# Reading a minibinder interface on a DUF664 protein

The binder covers a largely helical surface of a DUF664 domain-containing protein from Brevibacterium, where nonpolar side chains lie among scattered charges. It is a minibinder of 66 residues in three helices.

Target sequence: MSTLTLGGIIKHLSLVEYSWFLEDILGEDLPEPFATIDWRADPDWDFHSAADDSLQDLLDLHETACAAARRVLDGVDDLDQELVRRRHGHVHNVRWVLIHMIEEYARHAGHADLIRESIDGSVGD

Starting binder: MDIEEFWEKVEGFEEKLKENPEKLSFSDLIDEYEEIARQALELIVEKLADDLDDEEVEEILKIIRS

Folding the sequences together gives this model.
């Protein structure tokens, strides 16, 4: 069902906002609902759990995550500032995070477009 | 906005980040980032909201745009 897939993408983007901005740039732990998730047990928990959330709740979550990201960015005055936390064995900076985030949004918009194309092809249109 | 127009905005923003940011204010870059995120979400909703009627979709788009 496309609503389930839509919710998954929104929840995932909310996670990615928190993870890069709050966790990696600022060094804070993830807030709820992501604070206590065992990602080893379910690496796709964000997509799977979204089925239990209303679309309105997921949109509110994403807005809240983006507000947190804005607050972090307001405290940054140098795009070459290195992240507080190291992830993935690389030294990244705020510039890299911004590029990565817009590519993440672009990738998921492209996924949505391909999913839509697949649905329309299935129906014979 | 269509997906191809959105891709152009993404590419333009990436180019700005690669250039000297002294030509653009940091606040303007952050505002543009948020605009791109919002536009991506609008596209995602428009492409995937099969179960919603036009009124419901429009209400969601209003929330995203605010």
């Amino acid at each position: 069902m496309s609503t389930l897939t839509l919710g998954g993408i929104i929840k995932h983007l909310s996670l990615v906002e928190y993870s890069w901005f709050l966790e990696d740039i600022l060094g804070e732990d993830l807030p709820e609902p992501f604070a206590t998730i065992d990602w080893r047990a379910d690496p796709d928990w964000d997509f799977h759990s979204a089925a239990d959330d209303s679309l309105q709740d997921l949109l509110d979550l994403h807005e809240t995550a983006c507000a947190a990201a804005r607050r972090v960015l307001d405290g940054v005055d140098d795009l070459d500032q290195e992240l507080v936390r190291r992830r993935h064995g690389h030294v990244h900076n705020v510039r890299w995070v911004l590029i990565h985030m817009i590519e993440e949004y672009a990738r998921h918009a492209g996924h949505a477009d391909l999913i839509r194309e697949s649905i329309d092809g299935s129906v014979g249109d | 906005m269509d997906i191809e127009e959105f891709w152009e905005k993404v590419e333009g923003f990436e180019e700005k980040l690669k250039e000297n940011p002294e030509k653009l204010s940091f606040s303007d870059l952050i505002d543009e980032y948020e605009e791109i995120a919002r536009q991506a979400l609008e596209l995602i909703v428009e492409k995937l909201a099969d179960d919603l009627d036009d009124e419901e979709v429009e209400e969601i788009l209003k929330i995203i745009r605010s």

All structures and binding outcomes here are computed, and only experiments could confirm them. Each trial makes replacements in the incumbent, the best binder so far.

## Trial 1: K18R/F26L/L29V

Binder Lys18 has no steady contact, Phe26 rests on target Val76 and Leu79, and binder Leu29 grazes that leucine. Do these replacements improve complementarity at the interface?

Result: Yes, predicted binding improves, and this becomes the incumbent. Arg18 meets target Ile99 and forms a salt bridge with Glu103, Leu26 adds target Asp77, and Val29 grazes target Leu98. The new charge pair plausibly helps, though no replacement is tested alone.

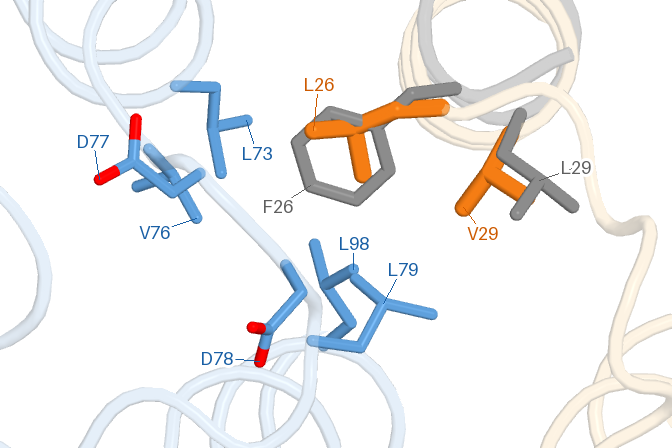
F26L and L29V near target Val76, Leu79 and Leu98, with old side chains gray, new ones orange and target residues blue. The close-ups each come from a single predicted structure, whose polar contacts are dashed; the discussion ignores those that don't recur across predictions.

## Trial 2: I30F/A40R

In the starting complex, binder Ile30 lies against target Arg70 and Leu73, and binder Ala40 against target Tyr105. Does this pair make the binder stickier?

Result: No, it is predicted to be far less sticky, and the incumbent stays. The variant cannot be placed reliably, so its contacts are unknown. Either larger side chain may crowd a close fit.

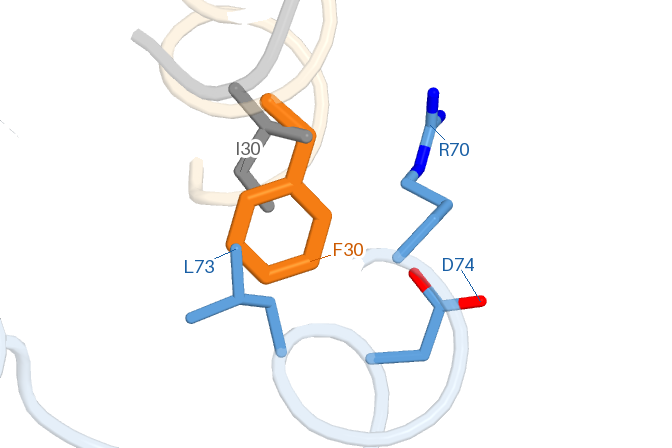
I30F beside target Arg70, Leu73 and Asp74.

## Trial 3: L17F/I63V

Binder Leu17 touches target Leu98 and Ile99 and makes a backbone hydrogen bond to Arg95. Binder Ile63 skims target Gln56. Do these replacements make a better binder?

Result: No, a worse one by prediction, so neither is kept. Phe17 meets target Leu79, Arg95 and Ile99 without the hydrogen bond, and Val63 has no steady partner. Binder Arg18 loses its salt bridge, suggesting that the ring disturbs its neighbor.

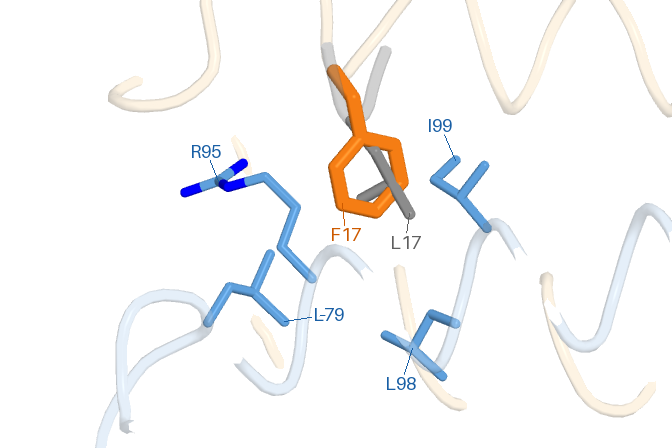
L17F among target Leu79, Arg95, Leu98 and Ile99.

## Trial 4: W7L/I63Q

Binder Trp7 covers target Ala106, while Ile63, in the binder's third helix, just reaches target Gln56. Will this pair let the binder engage more strongly?

Result: Yes, more strongly in the model, and both carry forward. Leu7 still covers target Ala106, and Gln63 hydrogen-bonds to target Gln56. An amide probably suits that polar partner better than a hydrocarbon does, although Leu7 may also contribute.

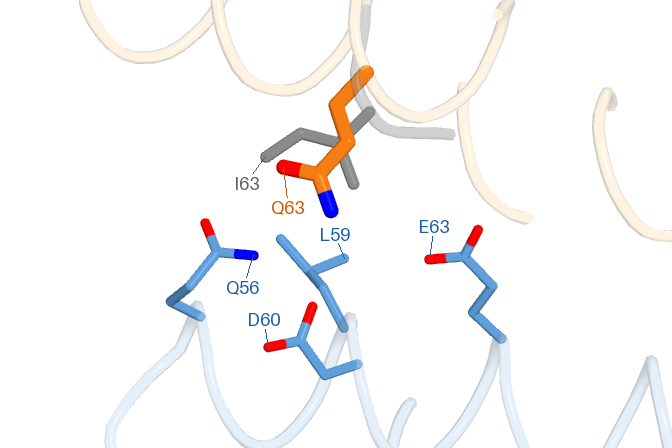
I63Q near target Gln56, Asp60 and Glu63.

## Trial 5: A37V/K47M/L48V

Binder Ala37 touches target Tyr105. Binder Lys47 lies along target Ala112, Asp113 and Arg116, with a salt bridge to Asp113 and a backbone hydrogen bond to Arg116. Binder Leu48 meets target Leu6, Ala112 and Ile115. Would these replacements strengthen the grip?

Result: No, the predicted grip weakens, and the incumbent stands. Val37 keeps its partner, Met47 loses both polar bonds, and Val48 loses target Ile115. The salt bridge from binder Asp50 to target Arg116 also goes. These losses may add up, but none can be singled out.

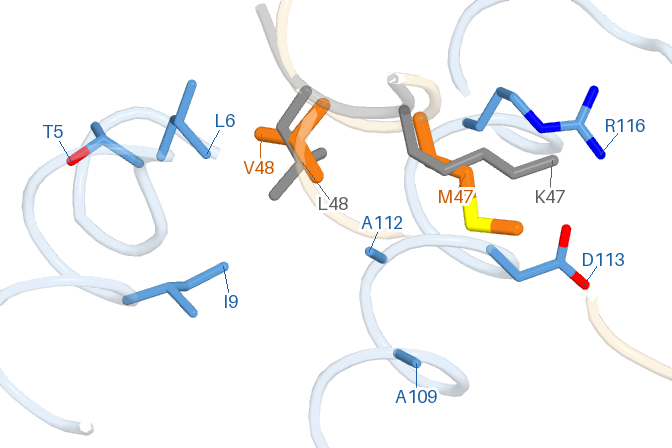
K47M and L48V near target Leu6, Ala112, Asp113 and Arg116.

## Trial 6: F13D/E14V/K47M/I60Y

Binder Phe13 touches target Ile102, and binder Glu14 sits by target Ile99 and the like-charged Glu103. Binder Lys47 pairs with target Asp113, and binder Ile60 contacts target Leu55 and Leu59. Does this set improve complementarity?

Result: Yes, computed binding improves, making this the incumbent. Asp13 has no steady contact, Val14 rests against target Glu103, Met47 keeps its neighbors without polar bonds, and Tyr60 adds target Gln56. Relief of charge repulsion and the tyrosine's wider reach may outweigh the losses. K47M has now appeared in both a losing and a winning set, so its own effect is unresolved.

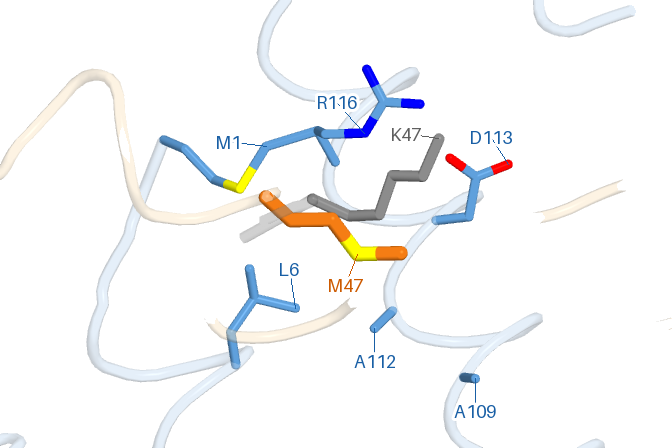
K47M beside target Ala112, Asp113 and Arg116.

## Trial 7: L26A/L41Y

Binder Leu26 sits against the target loop at Val76, Asp78 and Leu79. Binder Leu41 meets target Ile10, His62 and Tyr105. Does this pair make the binder stickier?

Result: No, it is modelled as far less sticky and is dropped. Ala26 retains only target Leu79, while Tyr41 trades target Tyr105 for Leu59. Binder Phe6 also loses target Ala106 and Ala109. Alanine may underfill one site while tyrosine crowds the other.

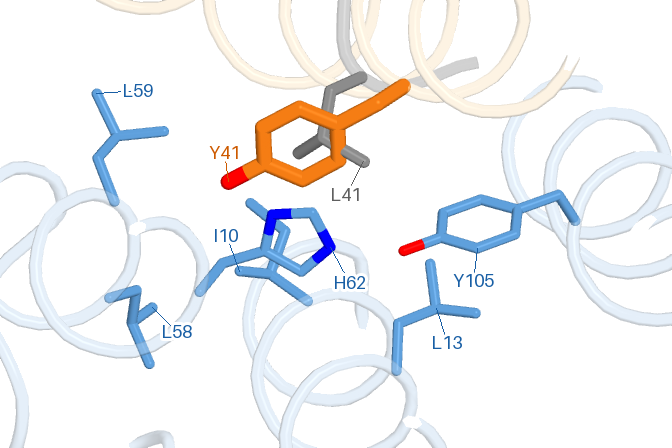
L41Y among target Ile10, Leu59, His62 and Tyr105.

## Trial 8: R18Y/L41I/I44Y/V45W

Binder Arg18 pairs with target Glu103. On the binder's second helix, Leu41 contacts target Ile10, His62 and Tyr105; Ile44 meets target Leu6 and Ile10; and Val45 touches target Leu59. Does this set make a better binder?

Result: No, a far worse one is predicted, and the incumbent remains. Tyr18 swaps the salt bridge for a hydrogen bond, and Ile41 loses target Ile10. Tyr44 hydrogen-bonds to the target backbone at Tyr105 and Ala109, and Trp45 adds target Ile10 and Leu55. The contacts alone do not explain so large a drop, though the rings may strain the fit.

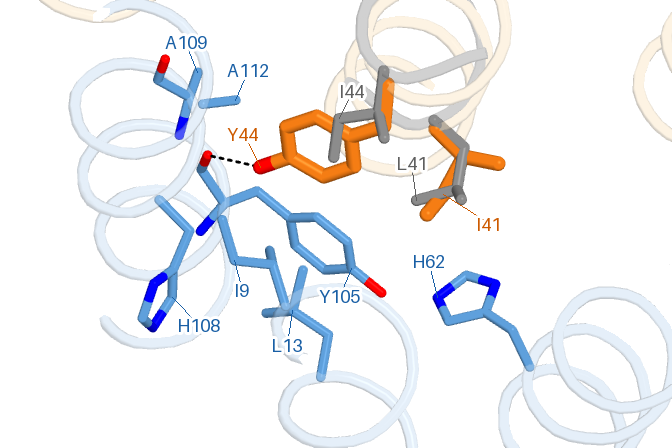
I44Y and L41I near target His62, Tyr105 and Ala109.

## Trial 9: L7E/L24E/L41Y

Binder Leu7 covers target Ala106, binder Leu24 brushes target Leu79 and Arg95, and binder Leu41 meets target Ile10, His62 and Tyr105. Will these replacements let the binder engage more strongly?

Result: No, less strongly by prediction, so none is kept. Glu7 only skims target Ala106 and Gly110, Glu24 stays peripheral, and Tyr41 again loses target Tyr105. Reduced nonpolar contact is a plausible cause.

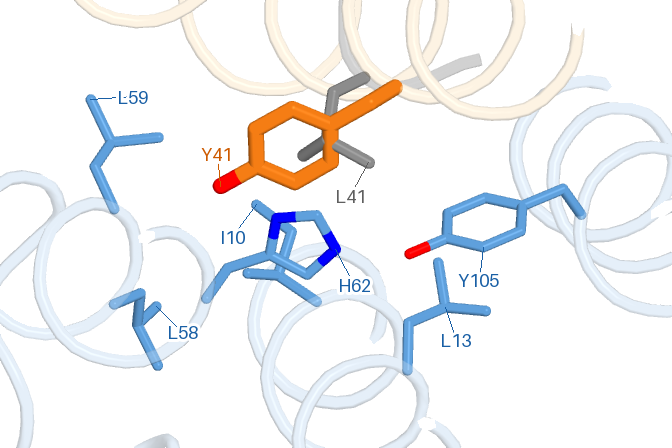
L41Y beside target Ile10, His62 and Tyr105.

## Trial 10: I3Y/L26F/I30L/I44R

Binder Ile3 touches target Ala109 and Asp113, and binder Leu26 the loop around target Leu79. Binder Ile30 meets target Leu73, and binder Ile44 meets target Leu6 and Ile10. Would this set strengthen the grip?

Result: No, the expected grip is much weaker, and the incumbent holds. No dependable bound arrangement emerges. Burying arginine's charge among nonpolar groups could be costly, but there are no contacts to confirm this.

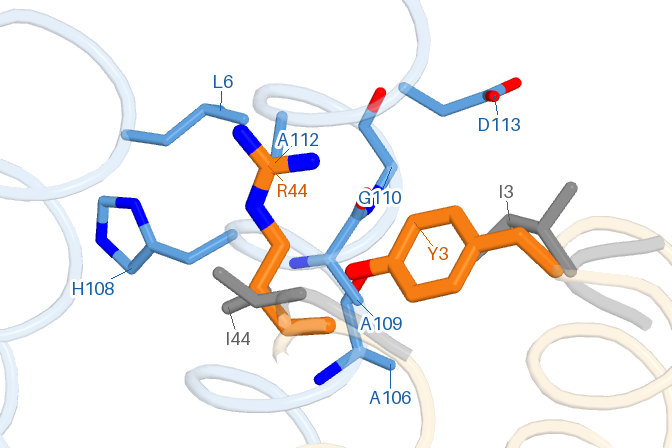
I44R and I3Y, laid onto the incumbent's pose, near target Leu6, Ala109 and Asp113.

## Trial 11: L48I/D50A

Binder Leu48 rests on target Leu6 and Leu55, while binder Asp50 now has no steady partner. Does this pair improve complementarity?

Result: No, predicted binding is about unchanged, so the incumbent stays. Ile48 keeps both partners and Ala50 gains none. Exchanging similar nonpolar side chains appears tolerable at this end of the helix.

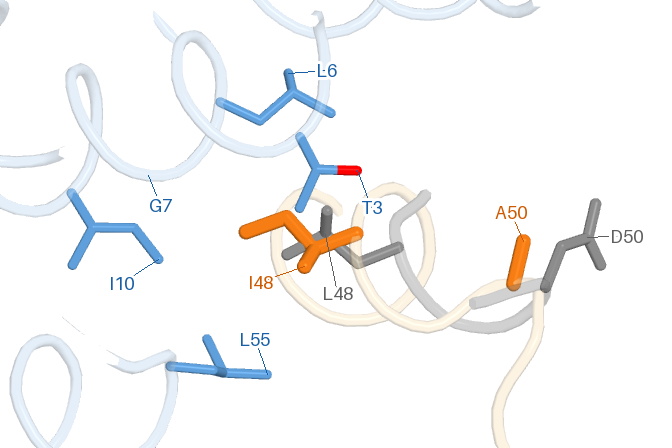
L48I and D50A with target Leu6, Ile10 and Leu55.

## Trial 12: I3V/E4T/L26F/I64D

Binder Ile3 contacts target Ala109 and Asp113, and binder Leu26 contacts target Val76, Asp78 and Leu79. Binder Glu4 lacks a steady partner, and Ile64 grazes target Leu59. Does this set make the binder stickier?

Result: No, it is computed to be far less sticky and is discarded. Val3 loses target Ala109, Phe26 trades target Asp78 for Leu73, and neither Thr4 nor Asp64 holds a contact. Binder Asp51 approaches target Asp120, and binder Gln63 loses its bond to target Gln56, so the cost may be spread widely.

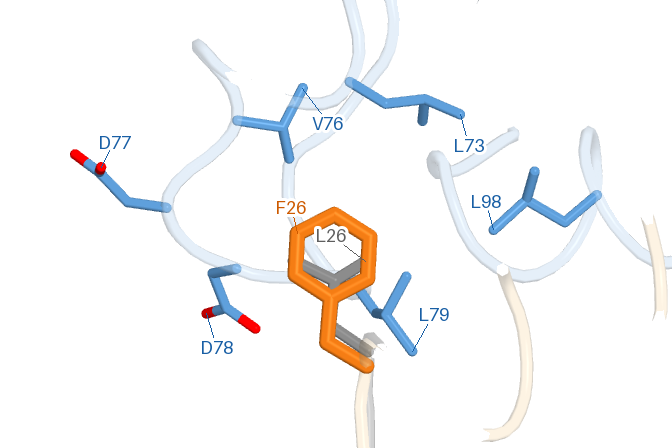
L26F beside target Leu73, Val76 and Leu79.

## Trial 13: R18L/P21E/L24E/L52I

Binder Arg18 pairs with target Glu103. In the binder's loops, Pro21 makes a backbone hydrogen bond to target Arg95, Leu24 brushes that arginine, and Leu52 touches target Leu55. Do these replacements make a better binder?

Result: No, a worse one in the model, and the incumbent continues. Leu18 touches target Trp96 and Ile99 but cannot form a salt bridge. Neither glutamate finds a steady partner, and Ile52 scarcely reaches target Leu55. The lost charge pair may contribute.

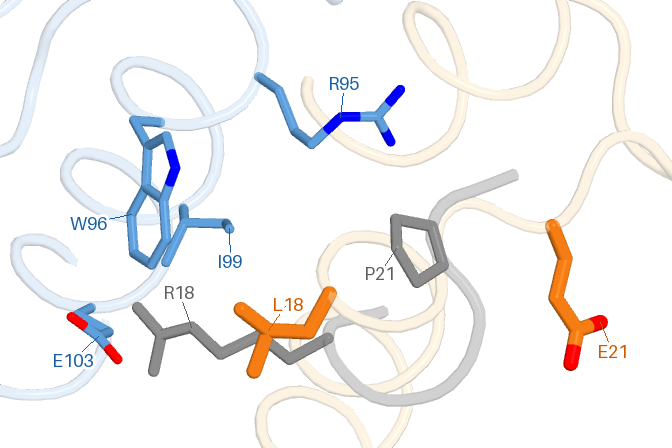
R18L and P21E near target Arg95, Trp96, Ile99 and Glu103.

## Trial 14: I3Q/E4Y/A40G/L41A

Binder Ile3 meets target Ala109 and Asp113, while binder Glu4 has no regular contact. Binder Ala40 and Leu41 both touch target Tyr105, with the leucine also reaching target Ile10 and His62. Will this set let the binder engage more strongly?

Result: No, predicted engagement is far weaker, and nothing carries forward. Gln3, Gly40 and Ala41 make only glancing contacts, and Tyr4 finds no partner. The smaller side chains probably leave a gap, and glycine may destabilize the helix.

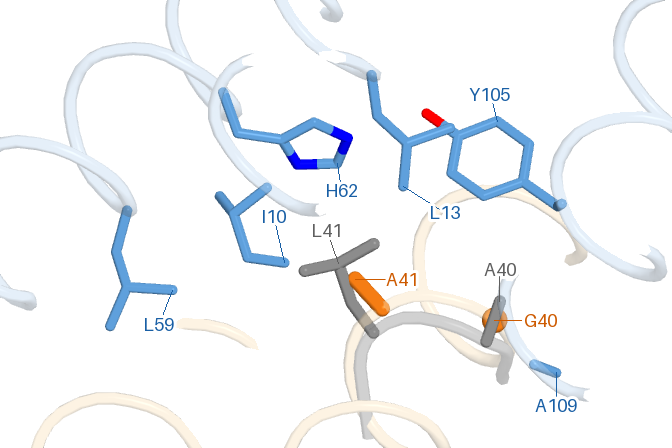
L41A and A40G near target Ile10, His62 and Tyr105.

## Trial 15: E4H/L24I/E34Y/D51H

Binder Glu34 forms a salt bridge with target Arg70. Binder Glu4 and Asp51 lack steady contacts, and Leu24 skims target Leu79 and Arg95. Would these replacements strengthen the grip?

Result: No, the modelled grip weakens, and the incumbent is retained. Tyr34 lies against target Arg70 and Leu73, while His4, Ile24 and His51 touch only lightly. The added ring probably fails to repay the lost salt bridge.

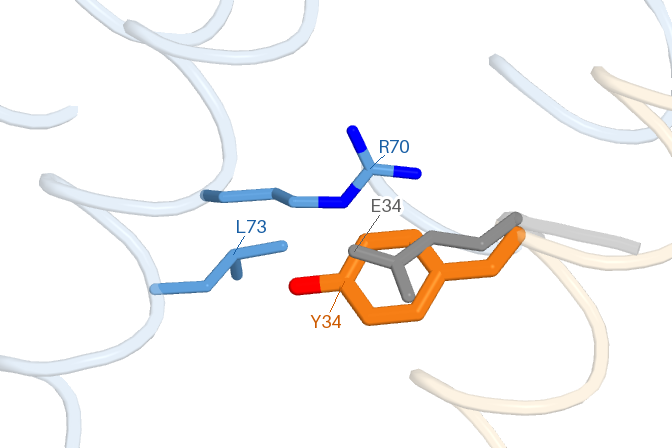
E34Y beside target Arg70 and Leu73.

## Trial 16: I3T/I36L/I44V/M47W

Binder Ile3 touches target Ala109 and Asp113, and binder Ile36 touches target Ile102. Binder Ile44 meets target Leu6 and Ile10, while binder Met47 lies along target Ala112, Asp113 and Arg116. Does this set improve complementarity?

Result: No, predicted binding worsens greatly, and the set is rejected. Thr3 loses target Ala109, Leu36 keeps its partner, and Val44 shifts to target Ile9 and His108. Trp47 adds target Gly124 and a backbone hydrogen bond to Arg116. Shortening both isoleucines may cost more than tryptophan supplies.

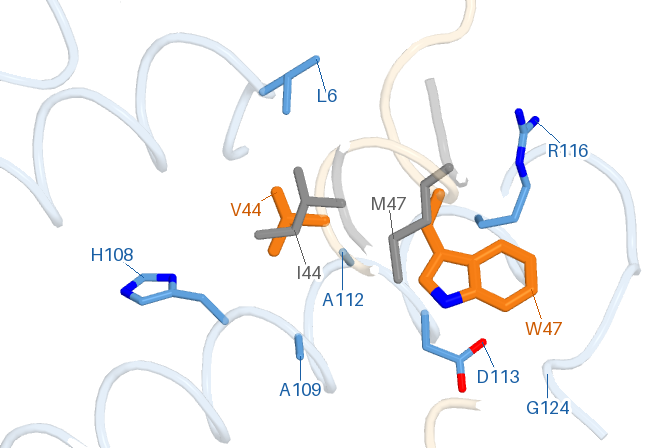
M47W and I44V near target His108, Arg116 and Gly124.

## The final design

The best design comes from trial 6 and is predicted to bind far better than the start. It carries W7L/F13D/E14V/K18R/F26L/L29V/K47M/I60Y/I63Q.

Final binder: MDIEEFLEKVEGDVEKLRENPEKLSLSDVIDEYEEIARQALELIVEMLADDLDDEEVEEYLKQIRS

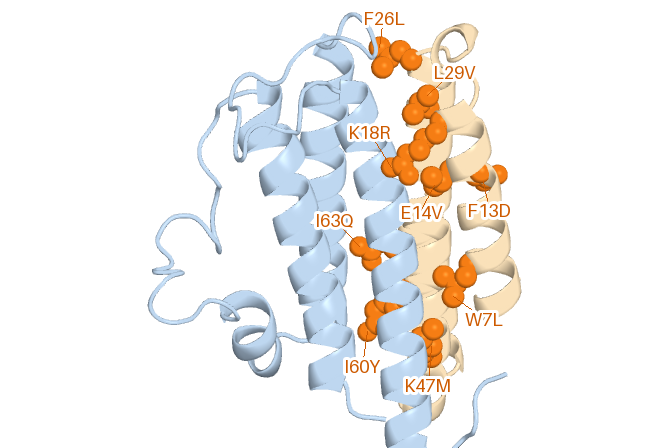
The final complex, with the target pale blue, the binder pale orange and side chains that differ from the start as orange spheres.

## What this target wants

The predictions favor a closely fitted nonpolar second helix, although grouped replacements make each positional preference an inference. Binder Leu26 covers the target loop, Ile30 meets target Leu73, and binder Leu41 and Ile44 share target Ile10. Small binder residues Ala37 and Ala40 accommodate target Tyr105. Binder Tyr33, never replaced, makes broad contact and hydrogen-bonds to target Glu17.

On the other helices, the favored design has Ile3 against target Ala109, uncharged Val14 beside target Glu103, and Tyr60 across target Leu55 and Leu59. Its polar side chains have matching partners: binder Arg18 with target Glu103, binder Glu34 with target Arg70, and binder Gln63 with target Gln56.

The predictions disfavor sets that break those salt bridges, enlarge or shrink binder positions 3, 26, 41 and 44, or put charge at nonpolar contacts such as 7 and 44. Across this surface, they favor matched size and chemistry over added bulk.